User: The target is a GIY-YIG domain-containing protein.

Target sequence: MISEDCRKGRGRSNPVINRKIYYVYLLTNKNDTVIYAGVTNDLVRRVYEHKNKLVPGFTSKYNVNKLVYFEECNDVNAAILREKQIKSGSRQDKINLINSDNPSWKDLSDGWY

Starting nanobody, numbered sequentially: QVQLVESGGALVQPGGSLRLSCAASGFTGRIPLMRWYRQAPGKEREWVAGIYLRSGRTSYEDSVEGRFTISRDDARNTVYLQMNSLKPEDTAVYYCTKLTFDPRRPETYEYWGQGTQVTVSS

The predicted pose of the binder on its target:
């Protein structure tokens, strides 16, 4: 399963130092009514950019900047595929992901900045 | 000044166990992302495990999953790596890292400890 590969961070081959970590993440608005999916290689910076409206578009316009879920992956292609899978899923699928890890829908980035 | 101090490395026999500790101090941000890496002789550093301190969510490199457990003690601002069923291939210097963020740049930085030596040998 693609989500398993992302969570396990499966790298292959010879020893690797400084393997990049990729993140597939979900943001929501204050009222938990809109869910946005994204992928990044720097979750902390990316969430900062969303919260400070440095990412033009939908999330900036509708204040979709509360981090409610993320997965780690050490393979860029698996991360991109996982993001596409999540984006194409239903709203309930995204809710199920969030509830599996963060049933209180707390902002996981609270206190980062 | 920020500081990460690893401890607990030792010489052990194959099949043995060790617990590594990483005490963090001096960090002003509350980014709850800490990781363990290791570097075997003549090899590059590789990621081993990570923990998100607020949620306690953990992740592991495939070769250590099921044998190593990362955990935390929030009261002591310390992260542990419990290593069981140790193999000679686990021989390495183990490093603890912690992410920080400087909003003025903005940039994410990863601080590294000095490392602690683990040797698995008969």
């Amino acid at each position: 399963m693609i989500s398993e590969d992302c969570r396990k961070g499966r790298g292959r081959s010879n020893p690797v130092i400084n393997r990049k970590i990729y993140y597939v993440y979900l943001l929501t608005n204050k009222n938990d009514t809109v869910i946005y999916a994204g992928v990044t290689n720097d979750l902390v910076r990316r969430v900062y950019e969303h919260k400070n409206k440095l990412v033009p578009g939908f999330t900036s316009k509708y204040n979709v900047n509360k981090l409610v879920y993320f997965e780690e992956c050490n393979d860029v292609n698996a991360a991109i595929l996982r993001e596409k899978q999540i984006k194409s899923g239903s709203r309930q699928d995204k809710i199920n992901l969030i509830n599996s890890d963060n049933p209180s829908w707390k902002d996981l980035s609270d206190g980062w900045y | 000044q920020v500081q990460l101090v690893e401890s607990g490395g030792a010489l052990v026999q194959p099949g043995g166990s060790l617990r590594l500790s990483c005490a963090a101090s001096g960090f002003t941000g509350r980014i709850p992302l800490m990781r363990w890496y290791r570097q075997a002789p003549g090899k590059e550093r590789e990621w081993v495990a990570g923990i998100y301190l607020r949620s306690g969510r953990t992740s592991y490199e495939d070769s250590v999953e099921g044998r190593f457990t990362i955990s935390r003690d929030d009261a002591r601002n310390t992260v542990y790596l419990q290593m069981n069923s140790l193999k000679p291939e686990d021989t390495a210097v183990y490093y603890c890292t912690k992410l920080t963020f400087d909003p003025r740049r903005p940039e994410t930085y990863e601080y590294w400890g000095q490392g602690t030596q683990v040797t698995v040998s008969s």

All structures and binding effects here are computed, not measured. How does the mutant Arg35→Leu/Ser59→Arg compare with the start, our first reference?

Advisor: It comes out far behind in the prediction. In the reference, CDR2's Ser59 hydrogen-bonds to target Glu72, while CDR1's Arg35 only grazes target Ile21, Tyr23 and Glu72. Arginine could in principle pair with that glutamate, but the mutant has no reliable binding geometry, and neither replacement can be blamed alone.

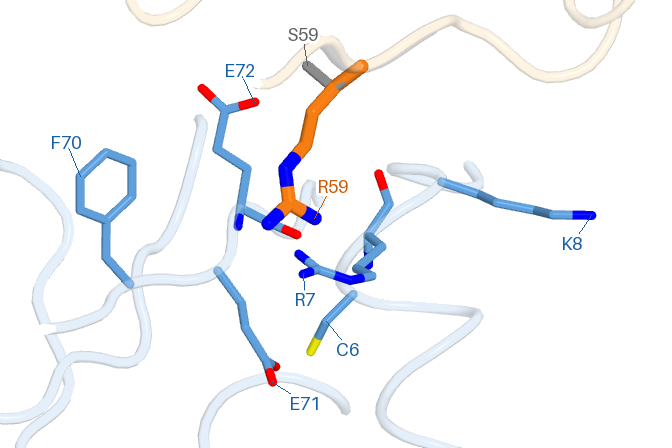
Ser59→Arg overlaid on the reference pose near target Phe70, Glu71 and Glu72, with the old side chain gray, the new one orange and target residues blue. These views use one predicted model apiece and draw its polar contacts as dashes; some don't hold up in repeat predictions, and the text doesn't count them.

User: What about Phe101→Glu?

Advisor: It underperforms badly in silico. Phe101, in CDR3, rests against target Val44, Arg45 and Tyr48 on a helix, and Tyr113 on a loop. With glutamate, the nanobody cannot be placed confidently. A possible charge pair with target Arg45 apparently cannot substitute for the ring's broad nonpolar surface.

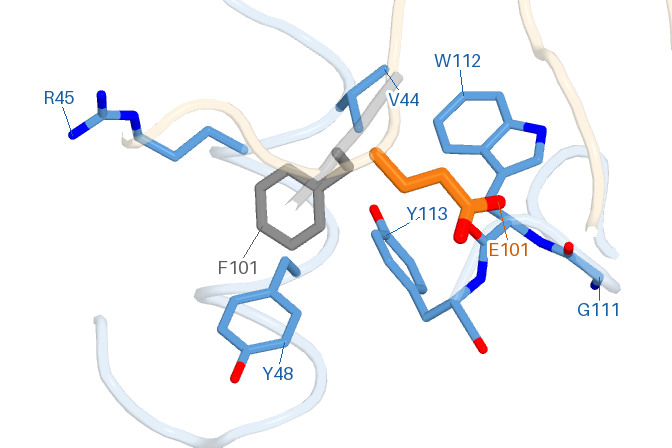
Phe101→Glu overlaid on the reference pose, with target Val44, Arg45, Tyr48 and Tyr113.

User: And Pro32→His/Phe101→Ala?

Advisor: The pair is computed to be very unfavorable. Pro32 in CDR1 normally lies against target Trp112. Histidine is larger and more polar, while alanine removes the ring at 101. Either could disrupt packing, though no dependable complex emerges to show how.

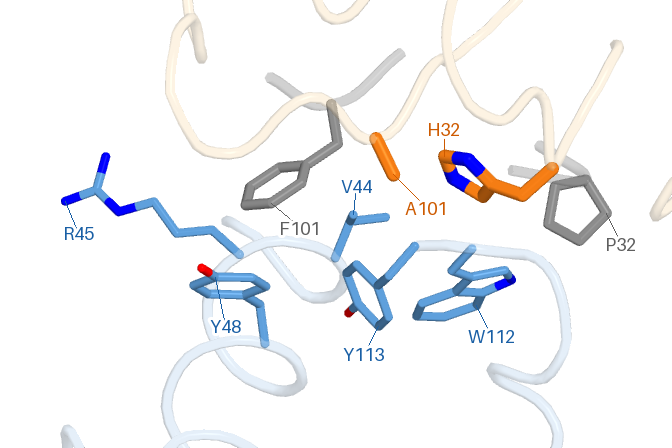
Pro32→His/Phe101→Ala with target Val44, Tyr48, Trp112 and Tyr113.

User: How does Arg35→Ala/Glu107→Trp fare?

Advisor: It falls far behind in the prediction, with no settled pose. Arg35 makes only glancing contact in the reference, and CDR3's Glu107 has no consistent target partner, so the contacts do not explain the loss.

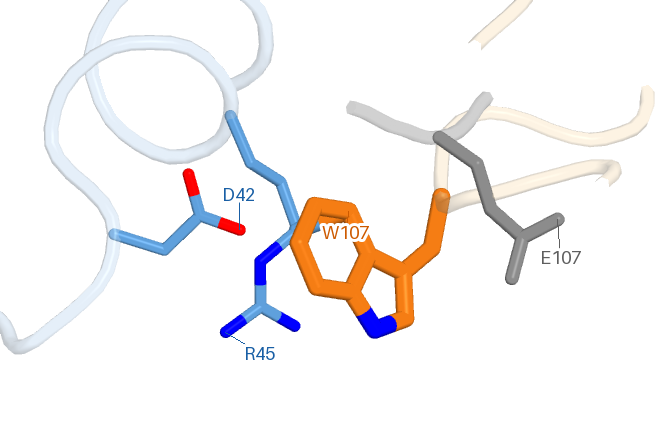
Glu107→Trp with target Asp42 and Arg45.

User: What does Phe101→Tyr do?

Advisor: It underperforms by a wide margin in silico. Tyrosine keeps the ring and adds only a hydroxyl, yet the binding geometry becomes uncertain. The site between the target helix and Tyr113 may lack room or a hydrogen-bond partner for that group.

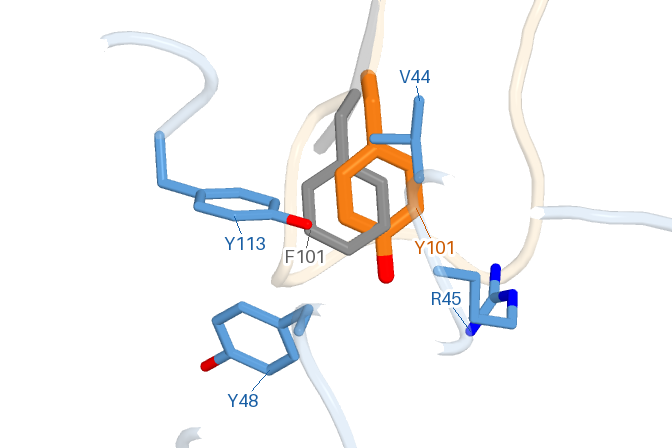
Phe101→Tyr with target Val44, Arg45, Tyr48 and Tyr113.

User: And Pro32→Gly/Phe101→Leu?

Advisor: The prediction puts it far behind, without a trustworthy pose. Glycine may loosen the loop where proline meets target Trp112, and leucine offers the target helix no flat aromatic face. Their effects cannot be separated here.

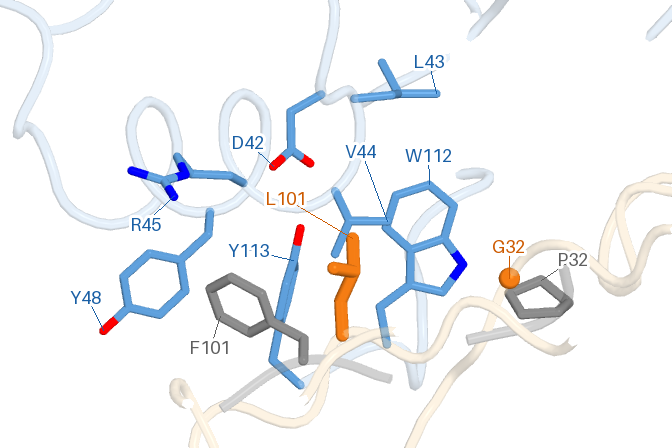
Pro32→Gly/Phe101→Leu overlaid on the reference pose, with target Val44, Tyr48, Trp112 and Tyr113.

User: What happens with Ser59→Gly?

Advisor: This replacement is computed to be unfavorable. Glycine removes the hydroxyl that bonds to Glu72 on a target strand, and the nanobody's placement becomes unclear. That suggests the bond is useful, although added backbone flexibility could also contribute.

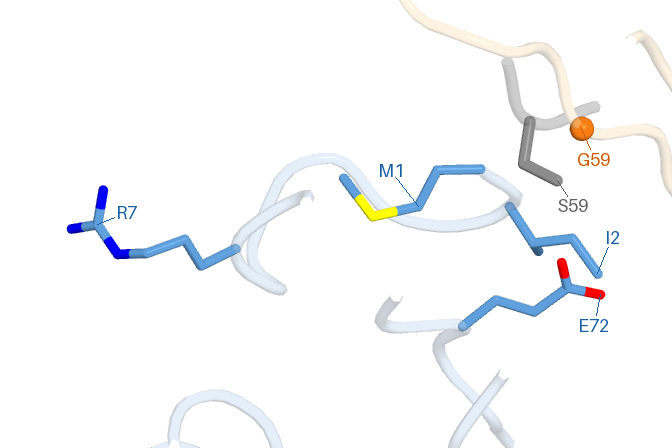
Ser59→Gly with target Arg7 and Glu72.

User: How about Arg35→Tyr/Arg57→Tyr?

Advisor: It underperforms heavily in silico. Arg57 in CDR2 lies against target Phe70, hydrogen-bonds to its backbone and forms a salt bridge with target Asp101. Tyrosine cannot supply that charge, a plausible cost, but Arg35 changes too and the new contacts are unresolved.

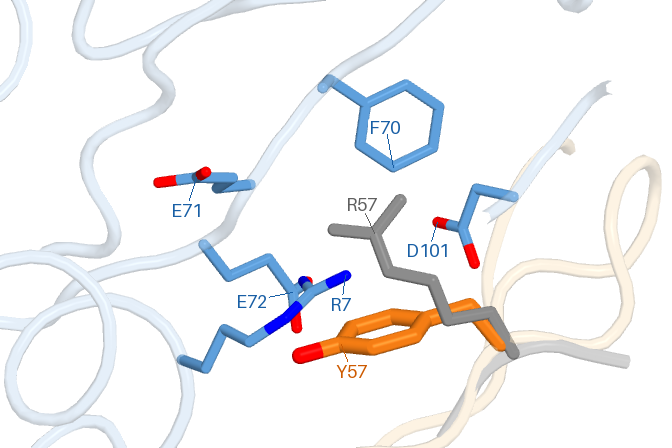
Arg57→Tyr overlaid on the reference pose, with target Phe70, Glu72 and Asp101.

User: And Arg30→Ile/Phe101→Met?

Advisor: This mutant is computed to be strongly unfavorable and has no reliable pose. Arg30 in CDR1 touches target Gly111, and their backbones share a hydrogen bond. Branched isoleucine might disturb that arrangement, while flexible methionine might fill the phenylalanine site poorly.

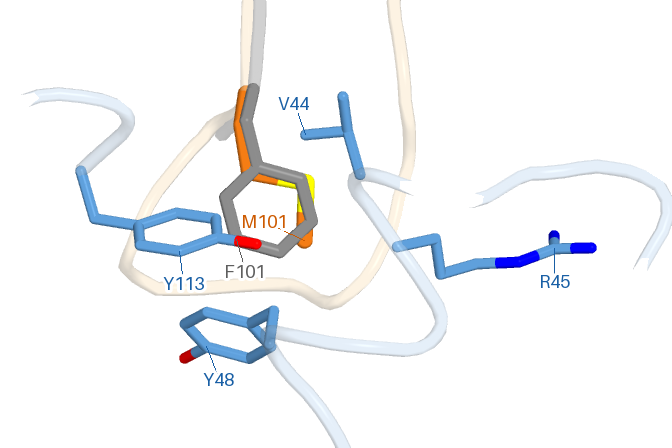
Phe101→Met with target Val44, Arg45, Tyr48 and Tyr113.

User: What about Phe101→Gln?

Advisor: It lands far behind in the prediction, so the start remains the reference. A neutral, polar amide replaces the ring against the target helix, and no convincing complex forms. Glutamate's charge was therefore probably not its only problem.

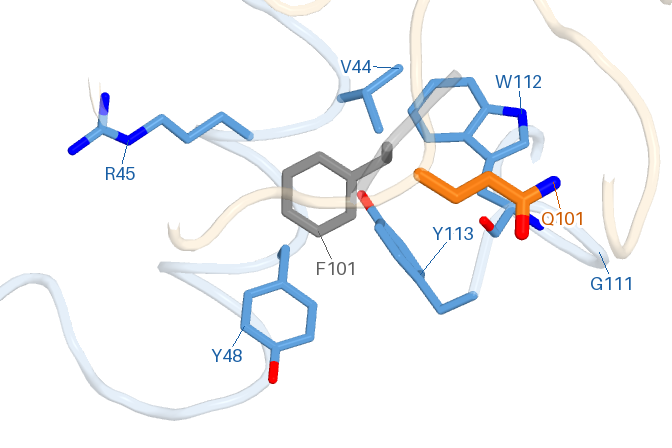
Phe101→Gln with target Val44, Arg45, Tyr48 and Tyr113.

User: How does Leu53→Arg fare?

Advisor: It comes out far ahead in the prediction and becomes the reference. Leu53 in CDR2 has no lasting target contact, whereas arginine hydrogen-bonds to the backbone of target Gly111. Its length and hydrogen-bond donors seem well suited to reaching this loop.

The pose also shifts. Binder Arg30 trades its backbone bond with target Gly111 for one to the backbone of target Tyr113, and packs against that residue. Binder Pro32 takes over from Ile31 against target Val44, and binder Pro106 leaves target Tyr48. The gain may reflect this whole rearrangement.

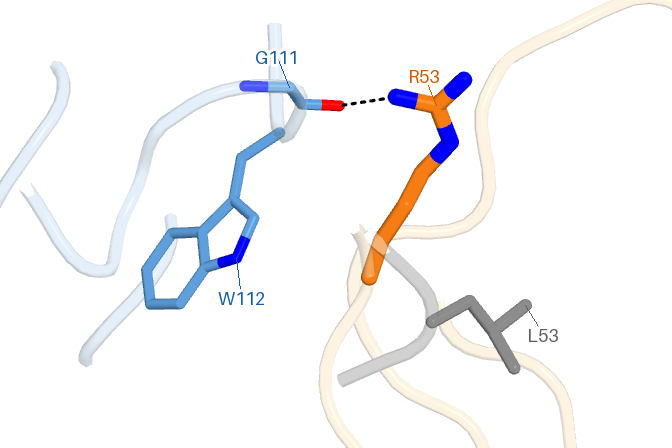
Leu53→Arg with target Gly111 and Trp112, the old binder overlaid on the new pose.

User: With Arg53 in place, what does Phe101→Gln do?

Advisor: It again underperforms severely in silico. The ring's contacts with target Val44, Arg45, Tyr48 and Tyr113 give way to an undefined pose, so Arg53 does not appear to make phenylalanine dispensable.

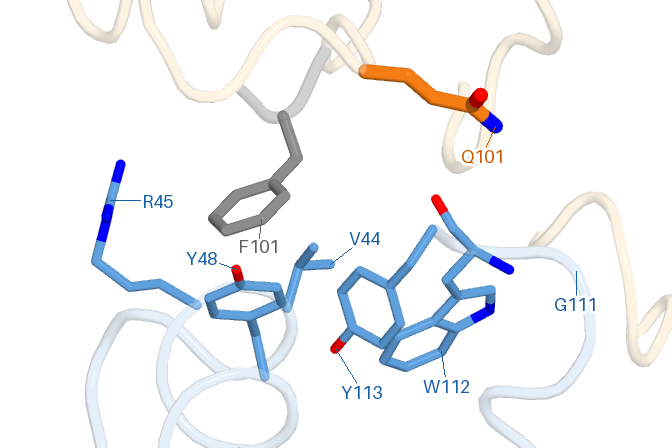
Phe101→Gln overlaid on the reference pose, with target Val44, Arg45, Tyr48 and Tyr113.

User: And Pro32→Val/Pro106→Val?

Advisor: This mutant outperforms the reference in silico, and both valines are carried forward with Arg53. Val32 keeps proline's contacts with target Val44 and Trp112. In CDR3, Pro106 only brushes target Arg45, while Val106 sits against target Arg45, Tyr48 and Leu54. That fuller nonpolar packing may help, though neither replacement is tested alone.

As the pose adjusts, binder Tyr37, Trp47 and Thr108 gain packing against target Ile21, Glu72 and Asp42, respectively. Binder Glu44 leaves target Pro15, and the hydrogen bonds from Tyr52 to target Glu72 and from Arg53 to target Gly111 disappear. The Arg53 bond thus seems unnecessary in this pose.

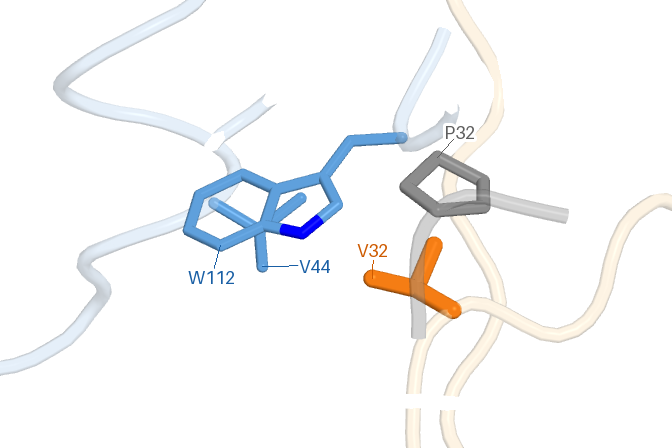
Pro32→Val with target Val44 and Trp112.

User: What about Phe101→Ile/Tyr111→Met?

Advisor: It is computed to be highly unfavorable, with no dependable placement. Binder Tyr111 in CDR3 only skims target Asn14. Swapping the well-packed Phe101 ring for a branched chain is the likelier cause, but the pair does not establish that.

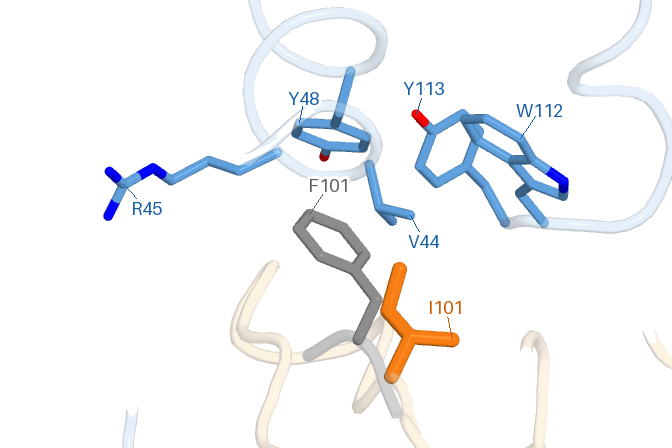
Phe101→Ile overlaid on the reference pose, with target Val44, Arg45, Tyr48 and Tyr113.

User: How does Val32→Glu compare?

Advisor: It comes out behind in the prediction. Glutamate still touches target Trp112 but exchanges target Val44 for Gly111. In the shifted pose, binder Arg30 loses its packing against target Tyr113, and binder Arg54 moves its packing from target Gly111 to Asp110. A carboxylate probably suits this nonpolar patch less well than valine.

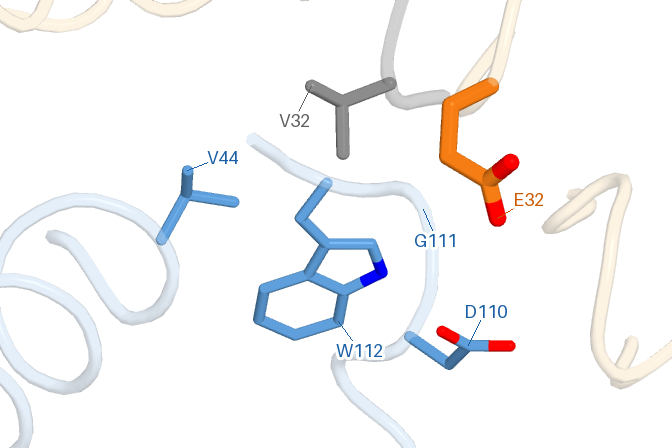
Val32→Glu with target Val44, Asp110, Gly111 and Trp112.

User: And Tyr52→Arg?

Advisor: It underperforms sharply in silico. Tyr52 in CDR2 nestles against target Phe70 and Trp112. Arginine keeps the first contact, loses the second and gains a salt bridge with target Asp101. Meanwhile, binder Arg57 loses its hydrogen bond and packing with target Phe70, and binder Leu99 leaves target Val44. The new charge pair apparently cannot repay those losses, perhaps because the two arginines crowd each other.

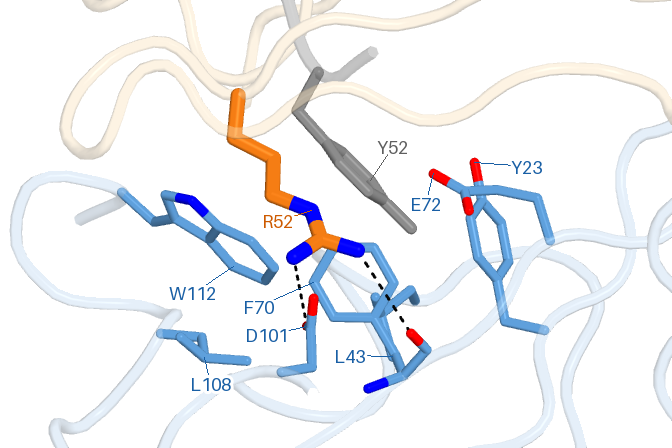
Tyr52→Arg with target Phe70, Glu72, Asp101 and Trp112.

User: Which design ranks best overall?

Advisor: Pro32→Val/Leu53→Arg/Pro106→Val, which comes out far ahead of the start in the prediction and has a confidently modelled interface.

Its sequence: QVQLVESGGALVQPGGSLRLSCAASGFTGRIVLMRWYRQAPGKEREWVAGIYRRSGRTSYEDSVEGRFTISRDDARNTVYLQMNSLKPEDTAVYYCTKLTFDPRRVETYEYWGQGTQVTVSS

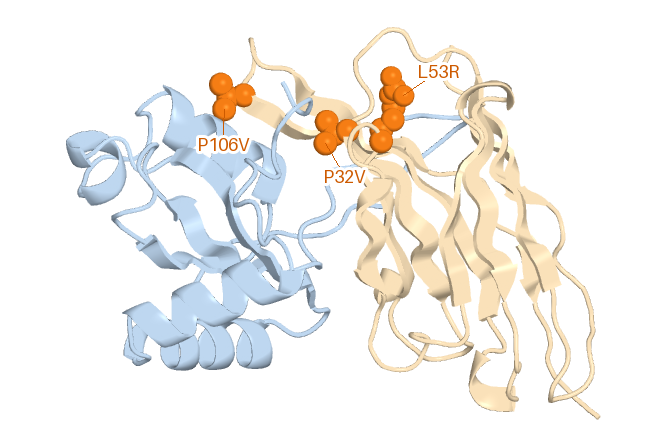
The whole final complex, with the target pale blue, the binder pale orange and side chains that differ from the start as orange spheres.

User: What does this target want from a binder?

Advisor: The predictions favor nonpolar packing around the target helix bearing Val44, Arg45 and Tyr48. That means phenylalanine at binder position 101, supported by the valine pair at 32 and 106, which extends the contact to target Trp112 and Leu54.

In CDR2, they favor aromatic Tyr52 against target Phe70 and Trp112, positively charged Arg57 reaching target Phe70 and Asp101, and the small Ser59 hydroxyl for target Glu72. Arginine is strongly preferred to leucine at 53, although the final contacts do not show why. Arg35, which ends up hydrogen-bonded to target Tyr23, seems worth keeping, but it is never replaced alone.

The predictions argue against replacing Phe101, even with tyrosine, putting an acid at 32, stripping the side chain from 59, or trading the ring at 52 for a salt bridge.